Side-chain changes in an antibody Fv against a histidine phosphatase family protein

The target is a histidine phosphatase family protein from Peptoniphilaceae: MKIYFIRHGEAEIYADDDFKRKLTTLGKKKLEESFKAFAKNLKDKRSFKIYSSPLERAKETAEILAKHLDSTYEVKDYLAGGRIKDILKTLDKDDNYIFVSHEPFISNWIYQLTGDMKIISRGSINLVEIDPKEFTE

The starting antibody Fv is: VH: QVQLVQSGAEVKKPGASVKVSCKAFGYTFTDAHIHWVRQAPGQGLEWVGWIGIEIGRTRYAQKFQGRVTMTRDTSISTAYMELSRLRSDDTAVYYCARIGPMFLGPANVYWGQGTMVTVSS VL: DIQMTQSPSSVSASVGDRVTIACQASQSIGIWLNWYQQRPGKAPQLLIYKANILQSGVPSRFSGSGSGTDFTLTINSLQPEDFATYYCQQHISGPVTFGGGTKLEIK

In silico complex, binder last:
């Protein structure tokens, strides 16, 4: 099973409501280029399911991604700060996943899954490969 | 803030098993990996493995594969390490430790007091 | 696994001396290096993380430097309580690994 964790793109510094804080114009442009390259190089024939945090900057990131993958995305509230258990409950053995979310959650989820320390930049695409059978209750 | 308290010293014969406990005090037990690290008398620190408390995933040093089992009980905030088929060179102090992650703010490193395991014929 | 090599294995020094301990990784670990102090009969205590950041409560006579594969712990103006064993440890990868230790003894 392949899981991609994507940190939302570069966002505006100021917003009256952080929930509605949007990507910058430059942030969107960088994502367009990055996700075009990602889609071109994606060889996996399995269907990828795309999930996004409910925050506007994450949804905008997921929308750009879904366009390049000829796909759609679904919002999952737990991607705004949920526990790794919420992610594990979503997983089906036969599917691959893309989760669009935020720091510090992505780095912590990767650490919990792999034990690896990783710096997660805005707009970065971070692959983790897991076998669901390796996890205990 | 976080404190790790381990079970008492054990004396075992070769071929036996030992199970060491590590009880966490504090509000973040499920947020961390618990590492197990041993130290033979007069020797350095040797990593045995880790358990992810939230998800139950384990990783063991190759040397211990097939002889070590790490488990946890989140209802009592306790992690366990069981080492089987003991031999005399397993004599060591066994530590549990919370090590990481550090890019998420201040260092979150806490060590238990250690558990002496003596294996003698 | 990433191997950590510490040198020297022991050093004799006097109170007030400056001591330098080296640690080398078998491959790049960036800045993801911890230094620990261990007194006899005690668990290790964190001194430095991210190669050069002092843990809260650690005296300023301790300092760390380096990145990539080569790292240094420096102790300025040794105090009686500094005579202990010191370990480096990488934590960039899931299997953490430790240096062999450096025993600092009173001359």
């Amino acid at each position: 099973m392949k899981i991609y964790f994507i940190r939302h793109g570069e966002a505006e510094i100021y917003a009256d409501d952080d929930f509605k804080r949007k990507l910058t114009t430059l942030g969107k442009k960088k994502l367009e280029e990055s996700f075009k390259a990602f889609a071109k190089n994606l060889k996996d024939k399995r269907s990828f399911k795309i999930y996004s945090s409910p925050l506007e900057r994450a949804k905008e990131t997921a929308e750009i991604l879904a366009k390049h993958l000829d796909s759609t995305y679904e919002v999952k509230d737990y991607l705004a700060g949920g526990r790794i258990k919420d992610i594990l409950k979503t997983l089906d053995k036969d599917d691959n996943y893309i989760f669009v979310s935020h720091e510090p959650f992505i780095s912590n989820w990767i650490y919990q899954l792999t034990g690896d320390m990783k710096i997660i930049s805005r707009g970065s695409i971070n692959l983790v490969e897991i076998d669901p059978k390796e996890f205990t209750e | 803030q976080v404190q790790l308290v381990q079970s008492g010293a054990e004396v075992k014969k070769p071929g036996a098993s030992v199970k060491v406990s590590c009880k966490a005090f504090g509000y973040t037990f499920t947020d961390a990996h618990i590492h197990w690290v041993r130290q033979a008398p007069g020797q350095g620190l040797e990593w045995v493995g880790w358990i992810g408390i939230e998800i139950g995933r384990t990783r063991y040093a190759q040397k211990f594969q097939g002889r070590v089992t790490m488990t946890r009980d989140t209802s009592i905030s306790t992690a366990y390490m069981e080492l089987s088929r003991l031999r005399s060179d397993d004599t060591a102090v066994y530590y549990c430790a919370r090590i990481g992650p550090m890019f998420l703010g201040p260092a979150n490193v806490y060590w238990g007091q250690g558990t002496m395991v003596t294996v003698s014929s | 696994d990433i191997q950590m090599t510490q040198s020297p294995s022991s050093v004799s020094a006097s109170v007030g001396d400056r001591v330098t301990i080296a640690c080398q990784a078998s491959q790049s670990i960036g800045i993801w290096l911890n230094w620990y102090q261990q007194r006899p009969g005690k668990a290790p205590q964190l001194l430095i993380y991210k190669a050069n950041i002092l843990q809260s409560g650690v005296p300023s006579r301790f300092s760390g430097s380096g990145s990539g594969t080569d790292f240094t712990l420096t102790i300025n103006s040794l105090q009686p309580e500094d005579f202990a064993t010191y370990y480096c440890q990488q934590h960039i990868s899931g299997p953490v690994t430790f240096g062999g230790g450096t025993k600092l003894e009173i001359k």

The site combines helical target residues, including I84, K85, L88, Y111 to T114 and E134, with loop residues R83, G115 to I119 and F135. Antibody residues are labelled heavy or light, unlabelled residues belong to the target, and numbering runs sequentially along each chain. All structures and binding outcomes described here are computed predictions, not measurements. Each round modifies the running best, initially the starting design, and is compared with it.

Round 1 combines heavy G56L + light I92K. The glycine, in CDR-H2, has no lasting contact, while the isoleucine, in CDR-L3, forms a backbone-to-backbone hydrogen bond with M117. By the model, the variant is more likely to bind, and it becomes the running best. The leucine grazes E134 and T136, and the lysine keeps the backbone pairing while also bonding to the M117 backbone through its side chain. Either change could account for the gain.

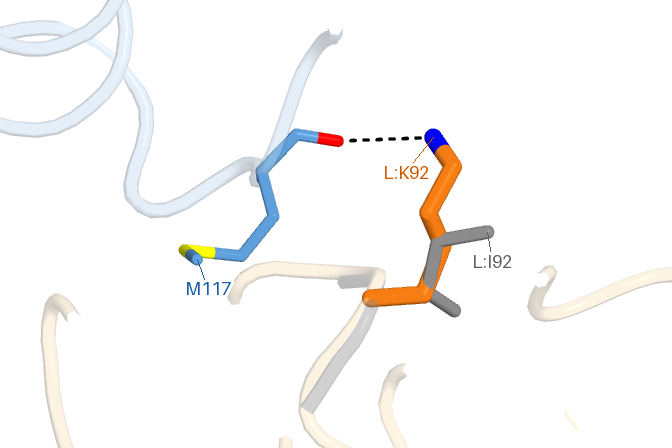
Light I92K beside M117, with the old side chain gray, the new one orange and the target blue. Each close-up shows one of several predicted models, with close polar atoms joined by dashes; some don't hold up in repeat predictions, and the text doesn't count them.

Round 2 makes heavy R57I in CDR-H2. The arginine lies against L113 and F135, hydrogen-bonds to the L113 backbone and forms a salt bridge with E134. Binding is predicted to be more likely, so this change is also carried forward. Isoleucine retains the packing on L113 and F135, and heavy R59 takes over the salt bridge. The work is probably better divided this way, with a compact hydrophobic group on the nonpolar patch and a nearby arginine meeting the charge.

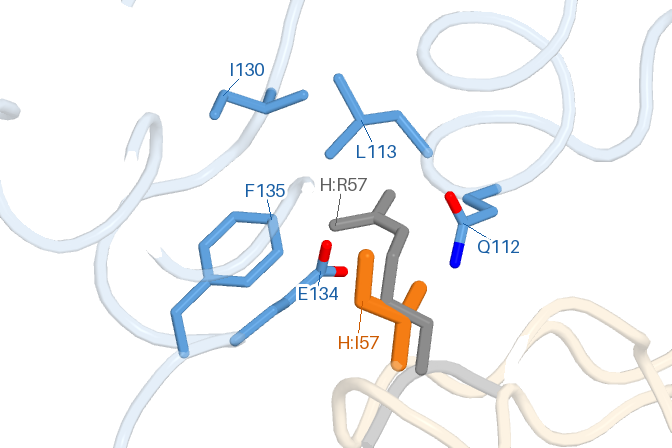
Heavy R57I among target residues Q112, L113, E134 and F135.

Round 3 pairs heavy I99V + light W32M. The isoleucine, in CDR-H3, bonds to Y111 through its backbone, and the tryptophan, in CDR-L1, covers M117 and I119. The model finds the pair far less likely to bind. Both replacements keep those contacts, but heavy F103 leaves S107 and Y111, and light K92 loses its backbone pairing with M117. Smaller side chains may support the neighboring loops less well, though the two effects cannot be separated.

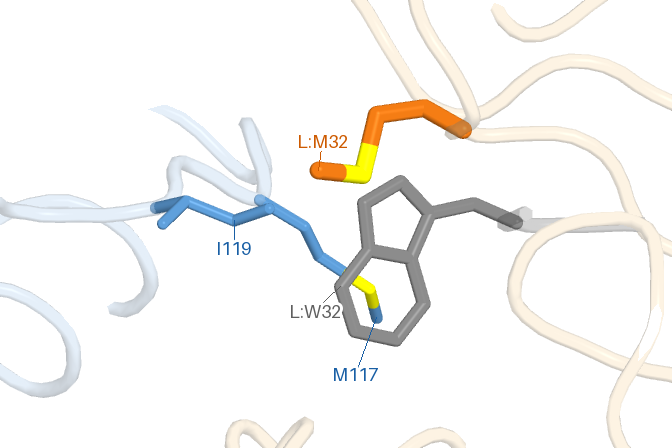
Light W32M next to target residues M117 and I119.

Round 4 reverses a charge with light K92E, where lysine bonds to the M117 backbone through both main chain and side chain. The variant is about as likely to bind, by the model, and lysine stays. Glutamate preserves the main-chain bond and trades the other for a salt bridge with K118. Tolerance of either charge suggests that the backbone pairing matters more here.

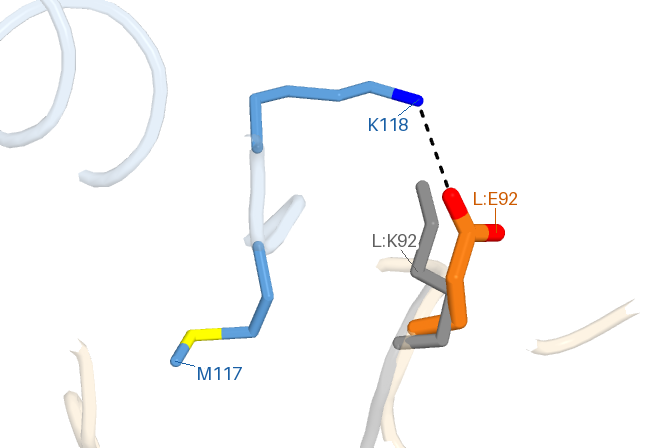
Light K92E with target residues M117 and K118.

Round 5 tries heavy P101R, replacing a CDR-H3 proline that rests on Y111. In the model, this makes binding less likely. Arginine still meets Y111 and adds a hydrogen bond to N108, but heavy F103 loses its own contact with Y111. Proline restricts the backbone, and that restraint may be worth more than an added polar contact.

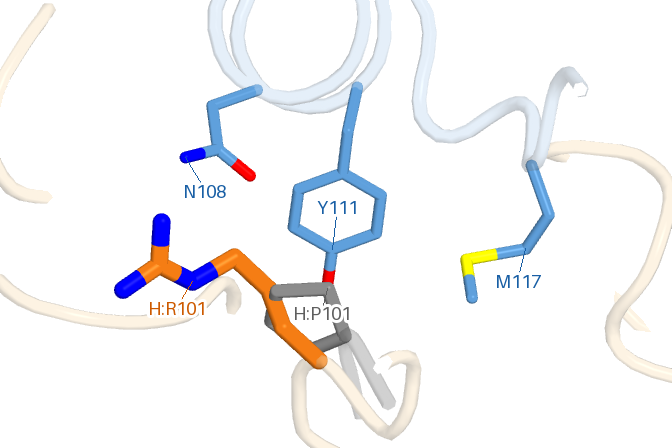
Heavy P101R near target residues N108, Y111 and M117.

Round 6 moves one position along to heavy M102V. The methionine only brushes M117. The resulting design is less likely to bind, according to the model. Valine has no persistent contact with the target. So faint a lost contact hardly explains the result, although a side chain that branches close to the backbone might alter the loop's shape.

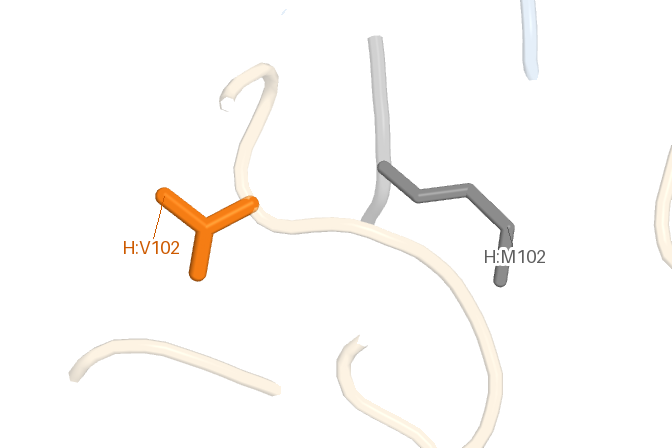
Heavy M102V, with the old binder overlaid on the new pose and no target residue near enough to draw.

Round 7 introduces heavy E54F in CDR-H2. The glutamate forms a salt bridge with R83, hydrogen-bonds to Q112 and lies along I84 and K85. The model rates this variant less likely to bind. Phenylalanine keeps the contacts with I84 and K85 but can supply neither polar interaction, which is the probable cost.

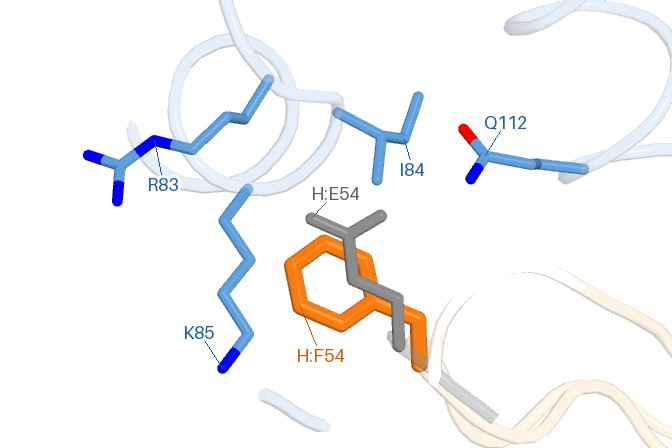
Heavy E54F among target residues R83, I84, K85 and Q112.

Round 8 joins heavy I57M + light W32M. The isoleucine sits against L113 and F135, and the tryptophan against M117 and I119. Together the changes lower the predicted likelihood of binding. Heavy M57 touches E134 and F135 but misses L113, while light M32 reaches only M117. Flexible methionines may fit these surfaces less snugly. Light W32M has now appeared in two unfavorable pairs, but never alone, so its share is uncertain.

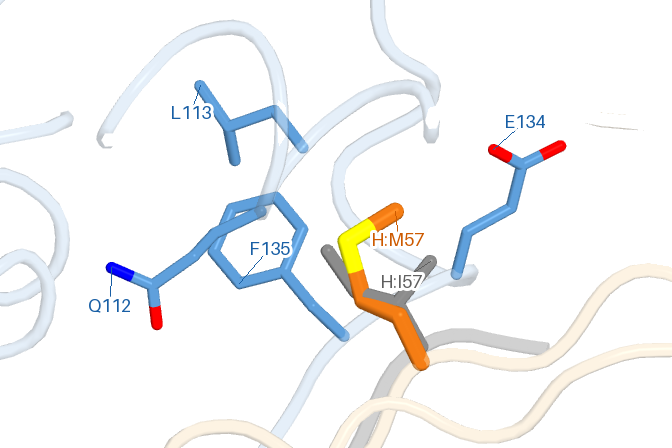
Heavy I57M with target residues Q112, L113, E134 and F135.

Round 9 turns to CDR-H1 with heavy H33D. The histidine nestles against Y111 and Q112 and hydrogen-bonds to the backbone of both. By the model, binding becomes far less likely. The variant cannot be placed reliably on the target, so its contacts are unknown. Charged aspartate lacks both the ring and the ability to donate a hydrogen bond to a backbone carbonyl, and either loss could matter.

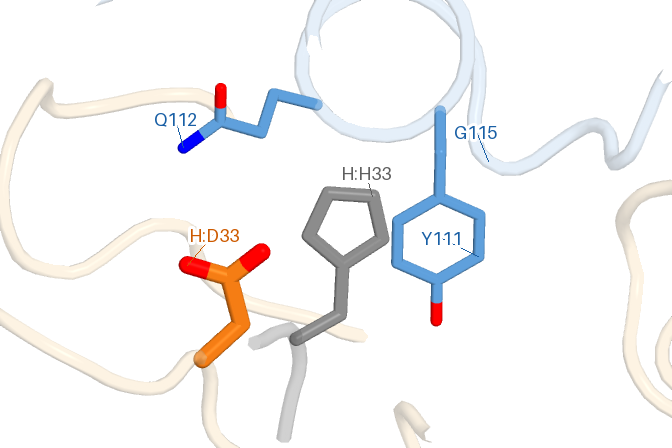
Heavy H33D shown with target residues Y111, Q112 and G115.

Round 10 replaces two glycines, heavy G100W + light G94N. The first, in CDR-H3, skims Y111, and the second, in CDR-L3, bonds to D116 through its backbone. This combination is predicted to be much less likely to bind. Tryptophan merely grazes N108, while asparagine keeps the D116 bond and adds one to the T114 backbone. Meanwhile Y111 loses its hydrogen bond with heavy H33 and its packing with heavy F103. Either new side chain might distort a loop that relies on glycine's small size and freedom.

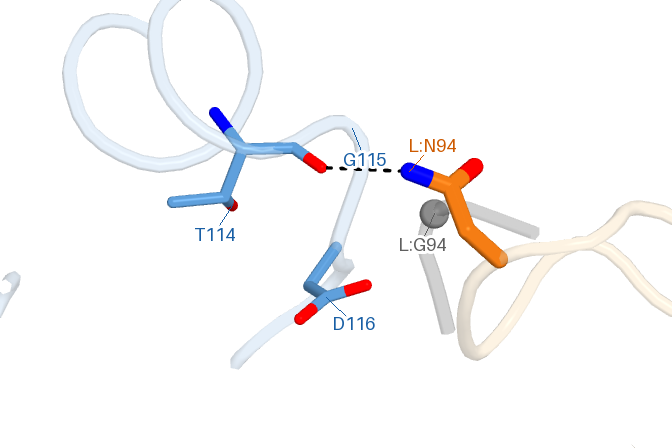
Light G94N beside target residues T114, G115 and D116.

Round 11 returns to the proline on Y111 with heavy P101S. The serine variant comes out less likely to bind in the model. Serine makes only glancing contact with Y111 and M117, and the loop's contacts shift: heavy M102 settles on S107 and M117, while heavy F103 gives up M117 and gains N108. Since both a long and a short replacement fall behind, the proline ring probably helps organize CDR-H3.

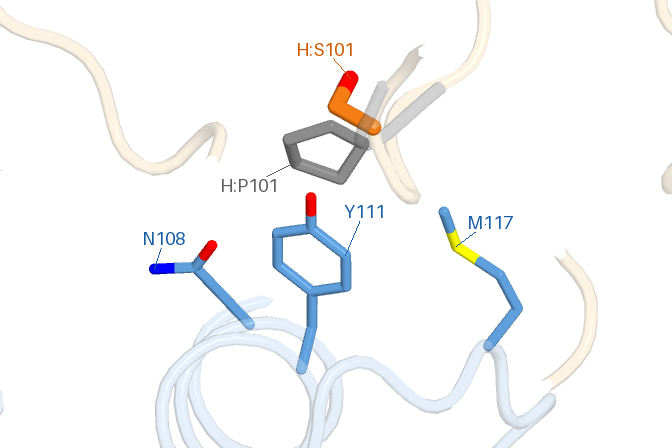
Heavy P101S near target residues N108, Y111 and M117.

Round 12 makes heavy R59F, at the CDR-H2 arginine that forms a salt bridge with E134. The model judges binding far less likely. Phenylalanine finds no stable partner on the target, and the hydrogen bond from heavy E54 to Q112 also disappears. A neutral ring cannot pair with the carboxylate of E134, which plausibly explains much of the drop.

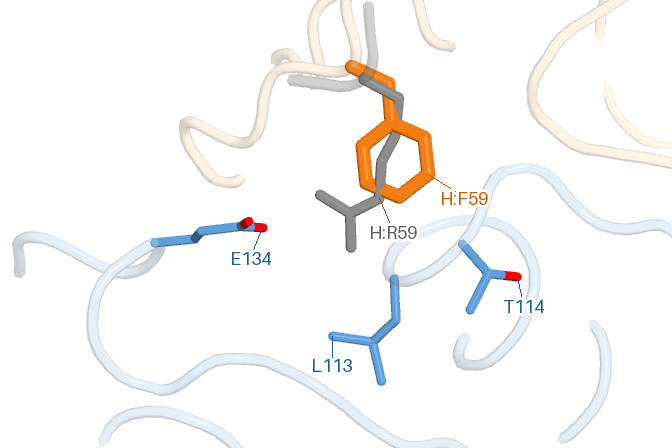
Heavy R59F with target residues L113, T114 and E134.

Round 13 tests heavy R59Y, exchanging the same partner of E134 for a ring bearing a hydroxyl. This design is also far less likely to bind, by the model. Tyrosine could in principle hydrogen-bond to glutamate, yet it makes no sustained contact. The two aromatic variants together suggest that the position needs arginine's positive charge and flexible reach.

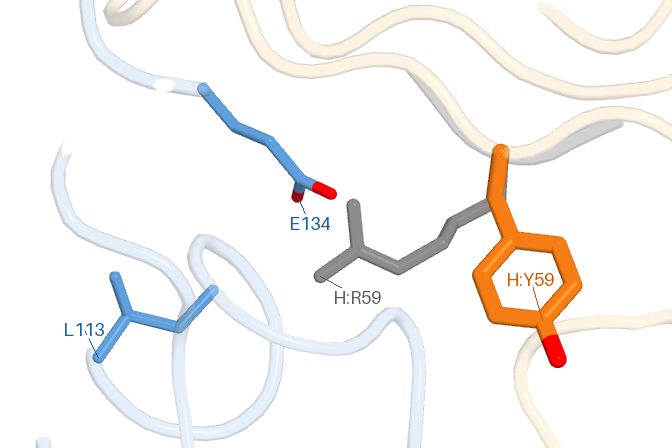
Heavy R59Y with target residues L113 and E134.

Round 14 applies heavy I57T to the isoleucine that spans L113 and F135. The predicted chance of binding falls. Threonine keeps F135 but loses L113. It branches as isoleucine does but is shorter and more polar, so branching alone appears insufficient, and the patch seems to favor isoleucine's larger nonpolar surface.

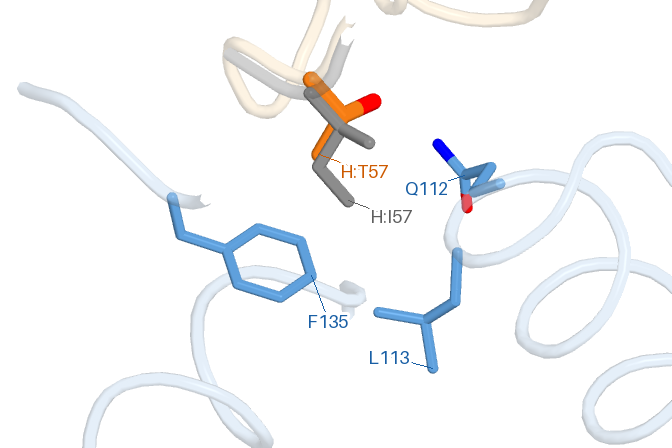
Heavy I57T among target residues Q112, L113 and F135.

Round 15 combines heavy M102P + light K92F. Both old residues face M117, the methionine touching it lightly and the lysine bonding to its backbone. The pair is far less likely to bind, in the model's estimate. Proline presses against M117, and phenylalanine keeps only the main-chain bond. Elsewhere, heavy H33 loses its hydrogen bond to Y111, and heavy E54 its bond to Q112. A second consecutive proline may reshape CDR-H3, but the light-chain change could contribute too.

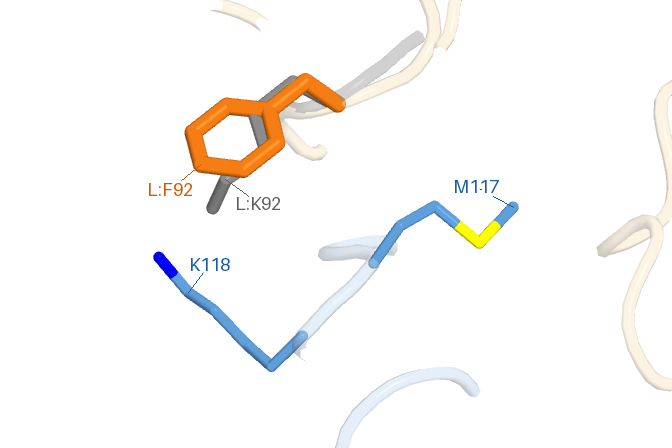
Light K92F beside target residues M117 and K118.

Round 16 makes heavy E54W, at the glutamate that pairs with R83, bonds to Q112 and contacts I84 and K85. By the model, the variant is far less likely to bind. Like phenylalanine, tryptophan keeps the packing and forfeits the polar interactions. Heavy H33 also loses its bond to the Y111 backbone, so disturbance from the bulkier ring may explain the steeper decline.

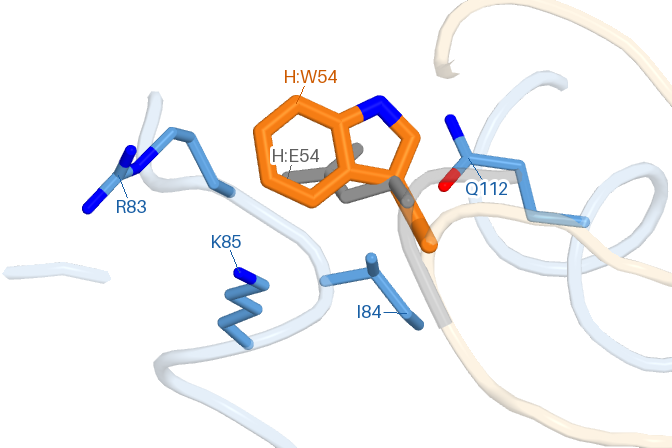
Heavy E54W among target residues R83, I84, K85 and Q112.

The best design of the series is the one from round 2, carrying heavy G56L + heavy R57I + light I92K: VH: QVQLVQSGAEVKKPGASVKVSCKAFGYTFTDAHIHWVRQAPGQGLEWVGWIGIEILITRYAQKFQGRVTMTRDTSISTAYMELSRLRSDDTAVYYCARIGPMFLGPANVYWGQGTMVTVSS VL: DIQMTQSPSSVSASVGDRVTIACQASQSIGIWLNWYQQRPGKAPQLLIYKANILQSGVPSRFSGSGSGTDFTLTINSLQPEDFATYYCQQHKSGPVTFGGGTKLEIK

The model ranks it far more likely to bind than the starting design, with moderate confidence in the predicted interface.

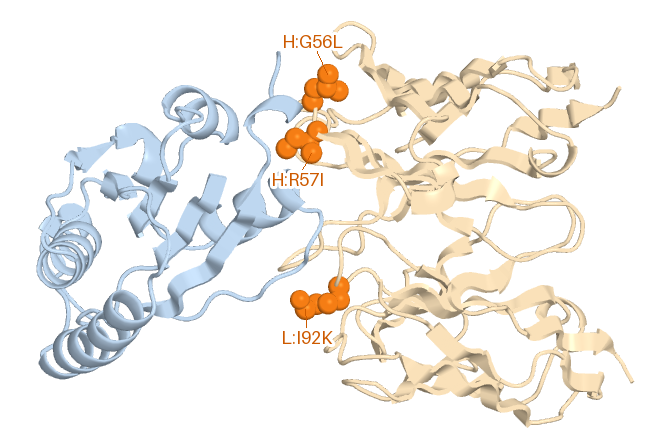
The whole final complex, with the target pale blue, the binder pale orange and side chains that differ from the start as orange spheres.

For this target, the predictions favor complementary charges in CDR-H2: glutamate at heavy 54 facing R83 and Q112, and arginine at heavy 59 facing E134. Between them, isoleucine at heavy 57 suits the nonpolar surface of L113 and F135. Around Y111 and Q112, they favor histidine at heavy 33 for packing and backbone hydrogen bonds, with proline at heavy 101 and methionine at heavy 102 retained in CDR-H3. In the best design, the rings of heavy F103, light W32 and light H91 gather around M117, while light 92 pairs with its backbone and accepts lysine or glutamate.

The predictions argue against aromatic rings in place of either CDR-H2 salt bridge, aspartate at heavy 33 and a small polar residue at heavy 57. With less certainty, because the evidence comes from paired changes, they also discourage shrinking light W32 or replacing the glycines at heavy 100 and light 94.